# Fitting a minibinder to a MmyB-like ligand binding domain

A phenylalanine on a strand of the target presents its aromatic ring to the binder, in a site that also includes leucines and a helix rich in arginine. The target is a Bifidobacterium protein containing a MmyB-like transcription regulator ligand binding domain, and the binder is an 89-residue miniprotein.

Target sequence: MEFQPMIHPRIHRTHPDIDQQDILEVWRNALVSAPVINSQGSRKVWLTLGFDGQGRLMELASVNDDARLWMVFHAMTPPSRKTLREFLTRGRD

Starting binder: DKLKNMLEFLAELFEEFADDPDFEEIQAMFRELYKKIDSLSDKELLEEALEILEEFIEIFEKNPKRYSYSLKLYRALYRKFKNLYEEIQ

Predicted complex (target, then binder):
Amino acid sequence: MEFQPMIHPRIHRTHPDIDQQDILEVWRNALVSAPVINSQGSRKVWLTLGFDGQGRLMELASVNDDARLWMVFHAMTPPSRKTLREFLTRGRD
Amino acid sequence: DKLKNMLEFLAELFEEFADDPDFEEIQAMFRELYKKIDSLSDKELLEEALEILEEFIEIFEKNPKRYSYSLKLYRALYRKFKNLYEEIQ
């Protein structure tokens, strides 16, 4: 059972206010997840939105290798406008 | 304060509909809630937030194909806030 993703260490270096526990909280309690519309075929990027333990709304970006291993390579709070639009406008037309 | 942080971040989501007249009344409801954020109890904040989320969902449900992902997100938010509300009962 893969309840815990690998988390790229660069996230904390570039976002010192985001710890592994913050990311794990968002991951475990995700509100929504969806593939990025423009992701390339064999390498699909998934966007996730959720609240961390402090109540911050956070976006995560992750990839899944064929071995069912998830790697979170990006985290940001608050989510970017691009990410919010992805979740709000997808499915139109 | 976790709940107050969550409400501040909800404003980011609601802003995506700020210029749409179909959502003007709901935006006013949220602005009034935000003015009271420091004076209301957690129970009262959750009750108001749930009402606002329900109003958004009602509009989305009138055109579910147009709002399919907004529906998924706001229903998940409603469930999250509902669970928090029930935990404090």
């Amino acid at each position: 059972m893969e309840f815990q993703p690998m988390i790229h260490p660069r996230i904390h270096r570039t976002h010192p206010d985001i710890d592994q526990q913050d990311i794990l909280e968002v991951w475990r309690n995700a509100l929504v997840s969806a593939p990025v519309i423009n992701s390339q075929g064999s390498r699909k990027v998934w966007l996730t939105l959720g609240f961390d333990g402090q109540g911050r709304l956070m976006e995560l970006a992750s990839v899944n290798d064929d071995a069912r291993l998830w790697m979170v390579f990006h985290a940001m709070t608050p989510p970017s406008r691009k990410t919010l639009r992805e979740f709000l406008t997808r499915g139109r037309d | 304060d976790k709940l107050k942080n969550m409400l501040e971040f909800l404003a980011e989501l609601f802003e995506e509909f700020a210029d749409d007249p179909d959502f003007e009344e709901i935006q006013a409801m949220f602005r009034e809630l935000y003015k009271k954020i420091d004076s209301l109890s957690d129970k009262e904040l959750l009750e108001e937030a749930l009402e606002i989320l329900e109003e958004f969902i009602e509009i989305f449900e009138k055109n579910p194909k147009r709002y399919s992902y907004s529906l998924k997100l706001y229903r998940a938010l409603y469930r999250k806030f509902k669970n928090l509300y029930e935990e404090i009962q």

Nothing here is measured: the structures and the effects of substitutions all come from computed predictions.

Binder helix 1 runs past the target's F51, G55 and L57 toward R81, while helix 4 covers the target's L31, V32 and F87. Substitutions are always in the binder. Each mutant is compared with the parent sequence, meaning the best design so far.

## 1. L10R and L77F

We change L to R at position 10 and L to F at position 77. L10, in helix 1, grazes the target's F51; L77, in helix 4, rests against target L31 and F51. According to the prediction, the pair makes the binder worse at holding the target.

F77 keeps those partners, but R10 finds no stable one, and binder L13 and L73 lose some packing. Either the charge or the larger ring may disturb this nonpolar patch.

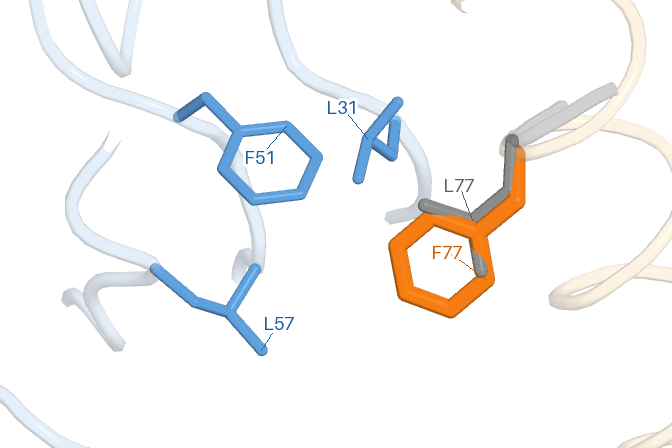
L to F at position 77 near target L31, F51 and L57, with the old side chain gray, the new one orange and target residues blue. Each close-up shows one of several predicted models, with close polar atoms joined by dashes; some don't hold up in repeat predictions, and the text doesn't count them.

## 2. Y69L and L77A

This mutant has Y to L at position 69, where the helix 4 tyrosine lies against target F87 and R90, and L to A at position 77, beside target L31 and F51. The modelled association seems to deteriorate.

L69 retains the tyrosine's partners, whereas A77 only brushes target L31. The short alanine probably leaves a gap, though the substitutions are not separated here.

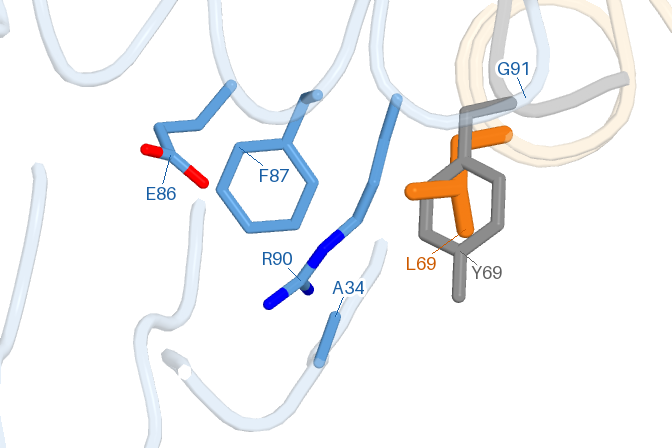
Y to L at position 69, with target F87 and R90.

## 3. M6R

Next is M to R at position 6, in helix 1. The methionine packs against target F51 and G55 and forms a backbone-to-backbone hydrogen bond with G55. Our model estimates that this greatly diminishes binding.

No reliable bound arrangement emerges. A charged group is probably costly where a flexible, nonpolar side chain covers the target's ring.

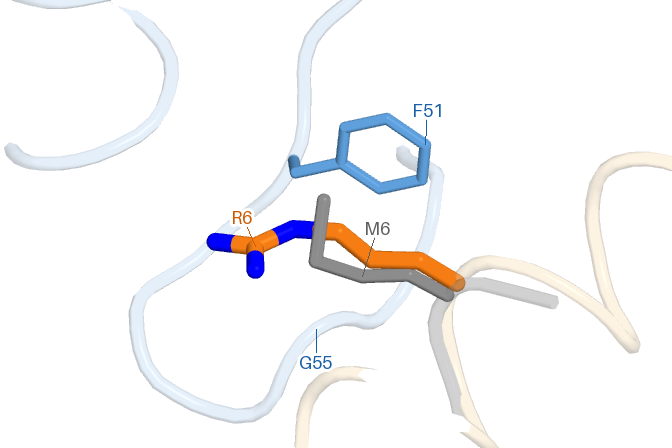
M to R at position 6, with target F51 and G55.

## 4. F9V and L73E

We make F to V at position 9 and L to E at position 73. F9, in helix 1, spans target R56, L57 and P78; L73, in helix 4, meets target L31 and V32. The substitutions sharply reduce predicted affinity.

The model cannot place the binder with confidence. Losing the broad ring could be responsible, as could pressing a carboxylate against hydrocarbon.

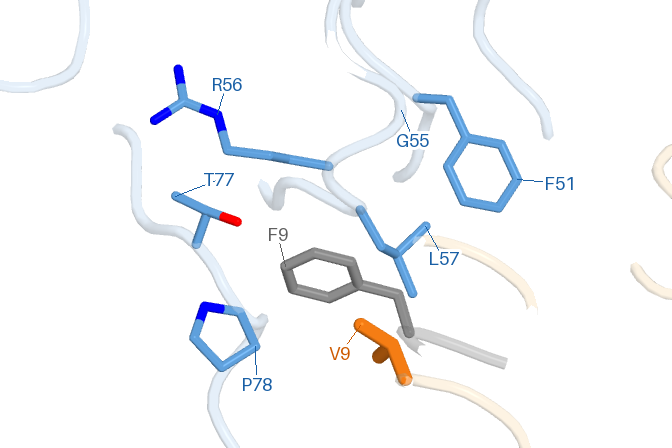
F to V at position 9, overlaid on the parent's pose, with target R56, L57 and P78.

## 5. L73T and A76L

Helix 4 receives L to T at position 73 and A to L at position 76. Both original residues touch target L31, and L73 also reaches target V32. According to the prediction, this mutant is far worse at holding the target.

Its placement is uncertain. Threonine may cover the strand poorly, or leucine may crowd a space that fits alanine.

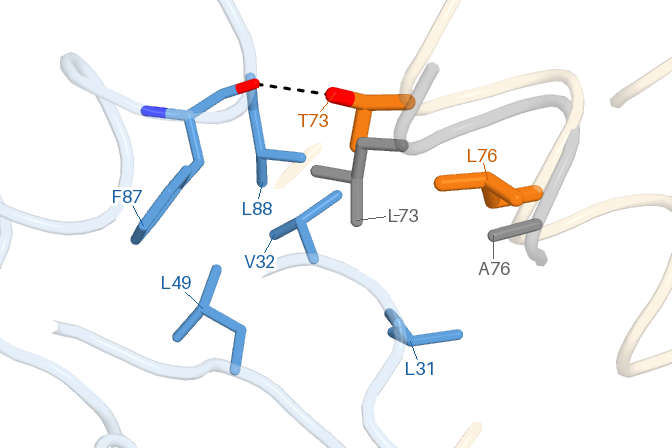
L to T at position 73 and A to L at position 76, with target L31 and V32.

## 6. K65M and L77R

Here we have K to M at position 65, a loop residue that skims target G91 and R92, and L to R at position 77, which contacts target L31 and F51. The computed association seems to deteriorate severely.

No convincing complex forms. Arginine in a nonpolar pocket is the likelier cause, since position 65 is peripheral.

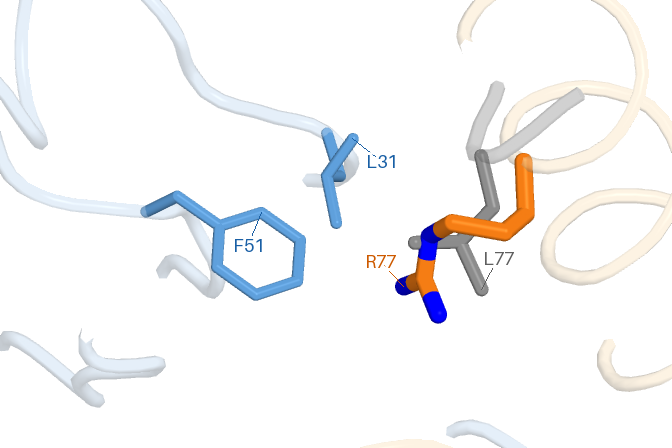
L to R at position 77, with target L31 and F51.

## 7. M6Y and L73Y

We introduce M to Y at position 6, beside target F51 and G55, and L to Y at position 73, beside target L31 and V32. Our model estimates greatly diminished binding.

The binder has no dependable pose. Either tyrosine might be too rigid for its space or bury a hydroxyl without a partner.

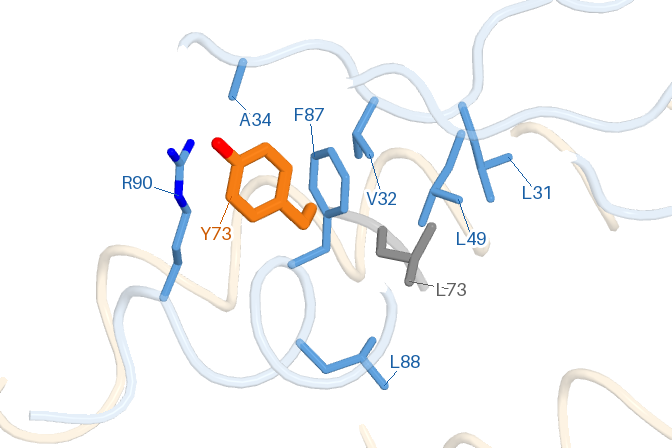
L to Y at position 73, with target L31, V32 and L49.

## 8. K2E and S68G

This mutant combines K to E at position 2 with S to G at position 68. K2, in helix 1, lies on the target's G53 and Q54 loop; S68, in helix 4, just reaches target G91. The substitutions reduce predicted affinity.

E2 retains only target Q54, and G68 makes no lasting contact. Binder Y69 and K80 gain packing, but M6 loses its hydrogen bond to target G55. Repulsion from nearby target D52, or glycine loosening the helix, could explain the decline.

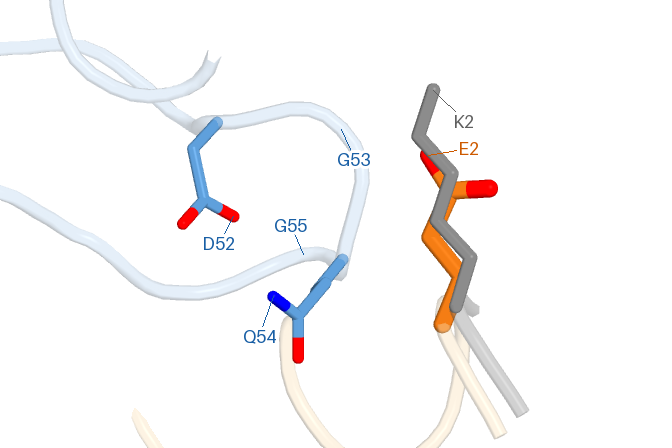
K to E at position 2, with target D52, G53 and Q54.

## 9. Y69E and L73Y

We try Y to E at position 69, next to target F87 and R90, with L to Y at position 73, next to target L31 and V32. According to the prediction, the binder becomes much worse at holding the target.

The model settles on no trustworthy arrangement. Y73 is shared with mutant 7, which casts suspicion on it, but glutamate is also a poor cover for the target's F87.

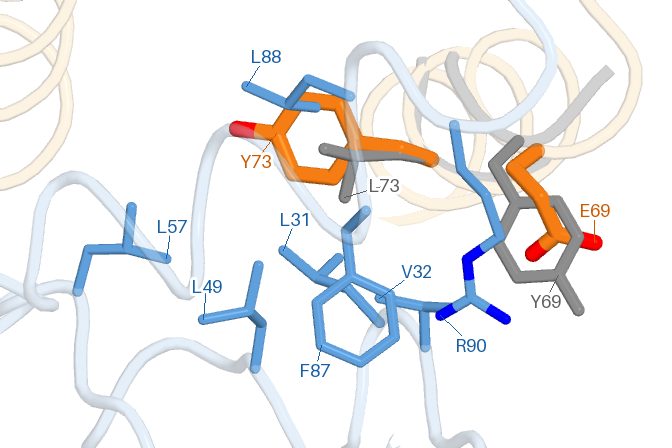
L to Y at position 73 and Y to E at position 69, with target L31, V32, F87 and R90.

## 10. N5T

The substitution is N to T at position 5, in helix 1. The asparagine hydrogen bonds to the backbone of target Q54 and lies against target G55. The modelled association seems to improve.

T5 gives up that bond and packs against target G55 and R56. Binder L10 now packs on target F51, and binder L13 and S70 on target L88. The compact threonine may let the helices seat more closely. This mutant becomes the parent sequence.

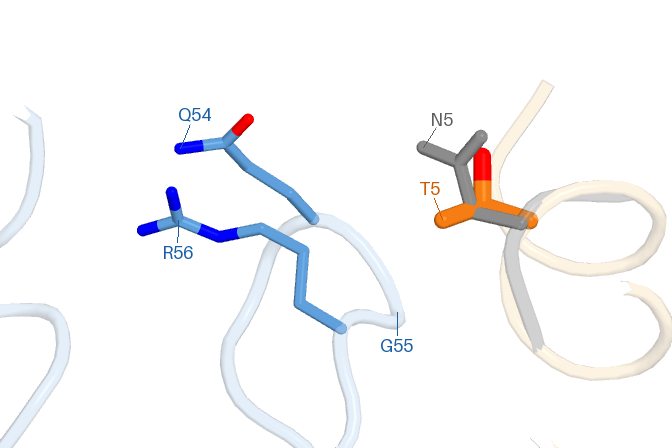
N to T at position 5, with target Q54, G55 and R56.

## 11. F9Y and K72T

We change F to Y at position 9, over target R56, L57 and P78, and K to T at position 72, where the helix 4 lysine leans on target V32. Our model estimates that the pair boosts binding.

Y9 keeps the ring's partners, T72 only grazes target V32, and binder Y69 gains target L88. Tyrosine preserves aromatic packing while adding a polar tip, but the contacts do not show which substitution helps. Both enter the parent sequence.

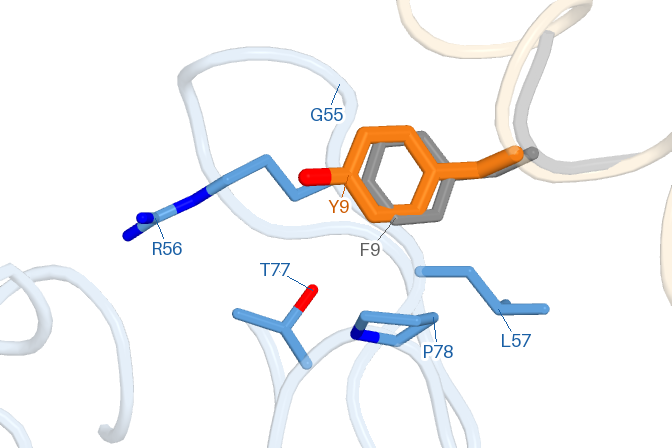
F to Y at position 9, with target R56, L57 and P78.

## 12. M6R

The new parent sequence receives M to R at position 6, where methionine still meets target F51 and G55. The substitution strongly reduces predicted affinity.

This time R6 packs on those same residues, but the backbone hydrogen bond disappears, and binder K2 loses target G55. Touching the same partners apparently does not compensate for unsuitable chemistry.

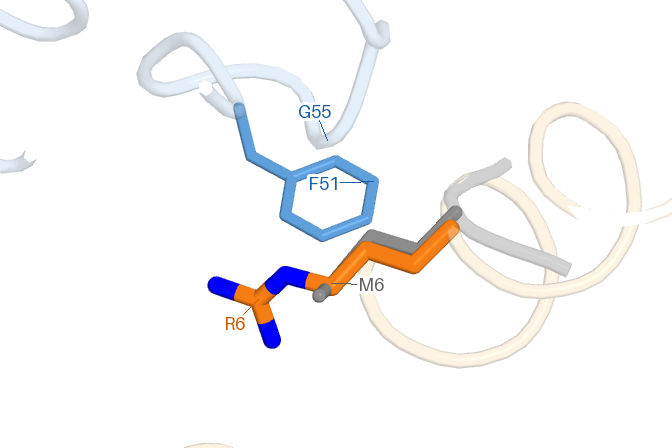
M to R at position 6, beside target F51 and G55.

## 13. Y69L

Now Y to L at position 69 stands alone, replacing a ring that contacts target F87, L88 and R90. According to the prediction, the binder is no better or worse at holding the target.

L69 exchanges target L88 for A34, while binder K80 gains target F51 and binder K2 loses target Q54. A sizeable nonpolar side chain seems sufficient here, which points toward A77 as the liability in mutant 2. The parent sequence keeps tyrosine.

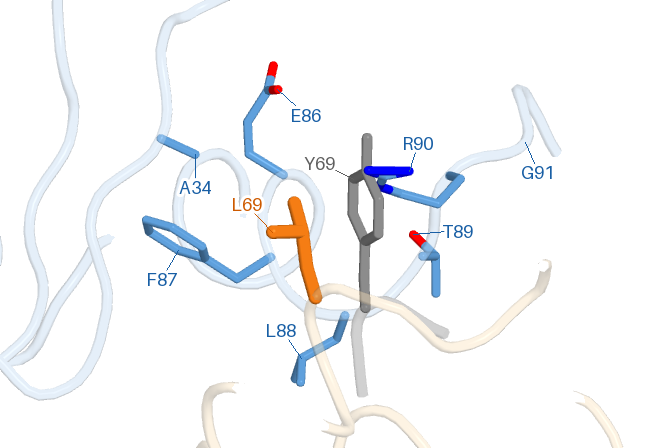
Y to L at position 69, with target A34, F87, L88 and R90.

## 14. Y69D and A76W

We make Y to D at position 69, against target F87, L88 and R90, and A to W at position 76, against target L31. The computed association seems to deteriorate drastically.

No credible pose remains. Aspartate removes nonpolar cover and tryptophan demands far more room than alanine; either could suffice.

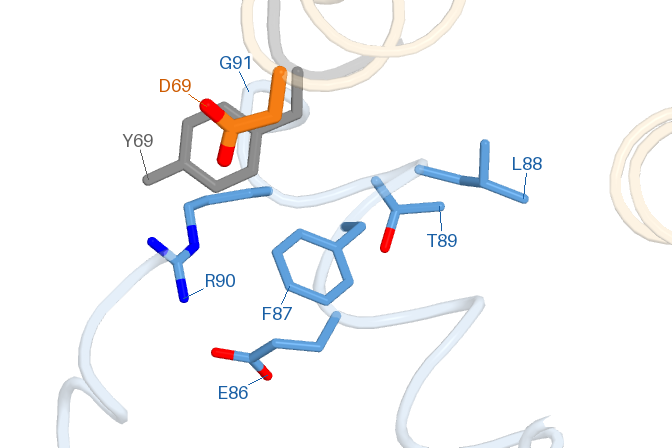
Y to D at position 69, with target F87, L88 and R90.

## 15. L77A and F81Y

Helix 4 takes L to A at position 77 and F to Y at position 81. Both original residues pack against target F51, and L77 also meets target L31. Our model estimates that binding is greatly diminished.

The binder's position is unresolved. Shortening one side chain and adding a hydroxyl to the other plausibly spoils the nonpolar enclosure of the target's ring.

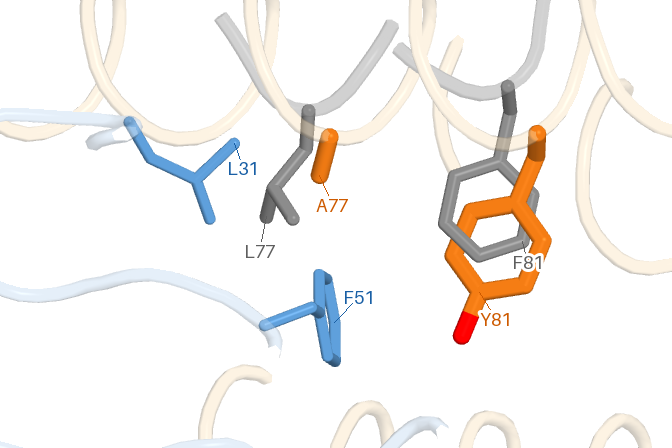
L to A at position 77 and F to Y at position 81, with target L31 and F51.

## 16. E12I and L13V

Helix 1 takes E to I at position 12, which touches target L84, and L to V at position 13, which touches target L88. The substitutions enhance predicted affinity.

I12 packs against target P78, while V13 lightly meets target L57, L84 and L88. Binder L73 gains target L88, although binder L10 and F17 lose packing. Isoleucine may suit the proline ring, and valine may make room for helix 4, but neither is tested alone. Both join the parent sequence.

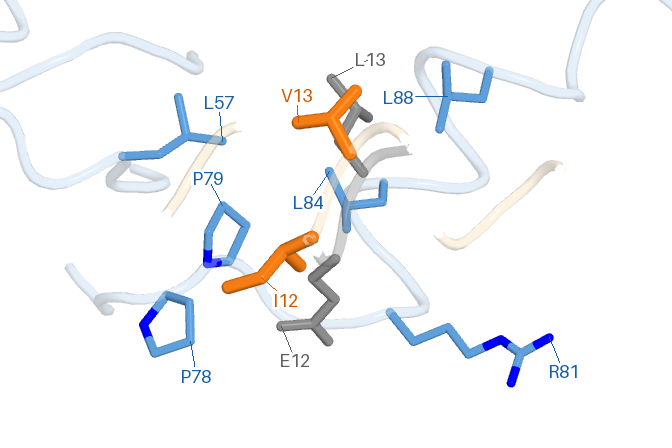
E to I at position 12 and L to V at position 13, with target L57, P78, L84 and L88.

## 17. M6R and Y69L

We combine M to R at position 6, by target F51 and G55, with Y to L at position 69, by target F87, L88 and R90. According to the prediction, the binder becomes worse at holding the target.

R6 packs but lacks the backbone hydrogen bond, and L69 again swaps target L88 for A34. Binder K2 trades some loop packing for a hydrogen bond to the backbone of target G53. Since L69 was neutral in mutant 13, arginine is the probable cause.

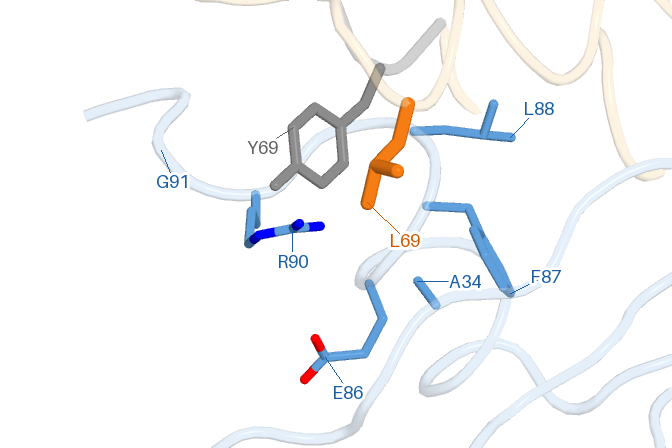
Y to L at position 69, beside target A34, F87 and R90.

## 18. E16D and F81Y

This mutant has E to D at position 16 and F to Y at position 81. E16, in helix 1, forms a salt bridge with target R81 and packs on target L88; binder F81 contacts target F51. The modelled association seems to deteriorate markedly.

The binder shifts. D16 pairs with target R85 instead, Y81 has no stable partner, and binder K2 and T5 slip off target G55. Aspartate's shorter reach or tyrosine's hydroxyl could drive the movement.

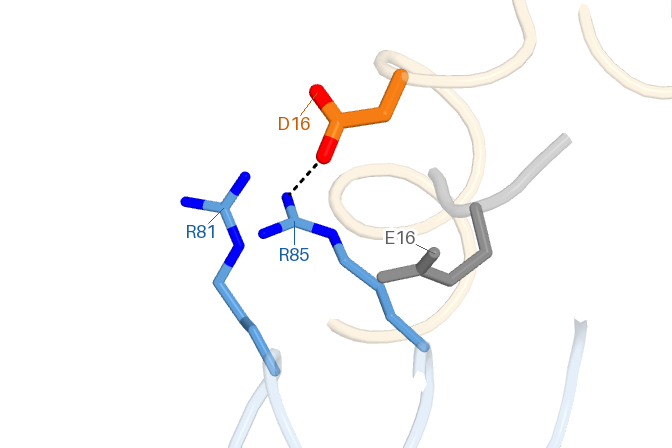
E to D at position 16, with the parent overlaid on the new pose, beside target R81 and R85.

## 19. M6R and L73F

We pair M to R at position 6, on target F51 and G55, with L to F at position 73, on target L31, V32, L49 and L88. Our model estimates that this diminishes binding.

F73 keeps the leucine's partners and adds target L57, while R6 again lacks the backbone hydrogen bond. Arginine is the likelier liability. A ring can evidently fit at position 73 in this model, but whether it helps is unknown.

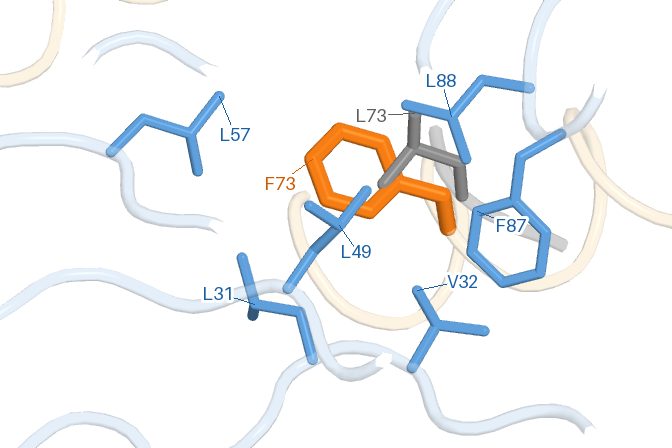
L to F at position 73, with target L31, V32, L49, L57 and L88.

## What the target wants

The best design is mutant 16. It carries T5, Y9, I12, V13 and T72, has a confidently modelled interface, and is predicted to bind far better than the starting binder.

Final binder: DKLKTMLEYLAIVFEEFADDPDFEEIQAMFRELYKKIDSLSDKELLEEALEILEEFIEIFEKNPKRYSYSLTLYRALYRKFKNLYEEIQ

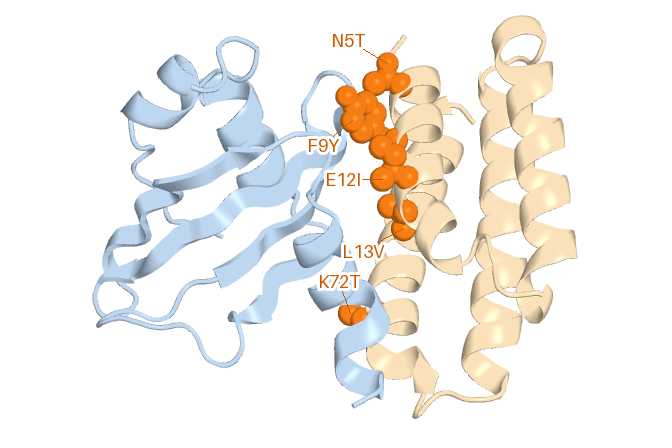
The final complex, with the target pale blue, the binder pale orange and side chains that differ from the start as orange spheres.

The predictions favor a nonpolar enclosure for the target's F51 and L31, supplied by binder M6, L73, A76, L77 and F81. Methionine at position 6 has the clearest support, keeping a backbone hydrogen bond to target G55 that arginine loses. Evidence for the others comes from paired substitutions, and favors leucine at 73 and 77, a small residue at 76 and phenylalanine at 81.

Along helix 1, they favor threonine at 5, an aromatic ring at 9 over target R56, L57 and P78, isoleucine with valine at 12 and 13, and glutamate at 16 reaching target R81. On helix 4, position 69 accepts tyrosine or leucine against target F87 and R90, and S70, never varied, hydrogen bonds to the backbone of target L88.

The predictions argue against arginine at 6 and, less directly, against charges at 69, 73 or 77, bulk at 76, alanine at 77 and tyrosine at 73 or 81. The changes they favor refine the rim of the interface and leave its nonpolar center intact.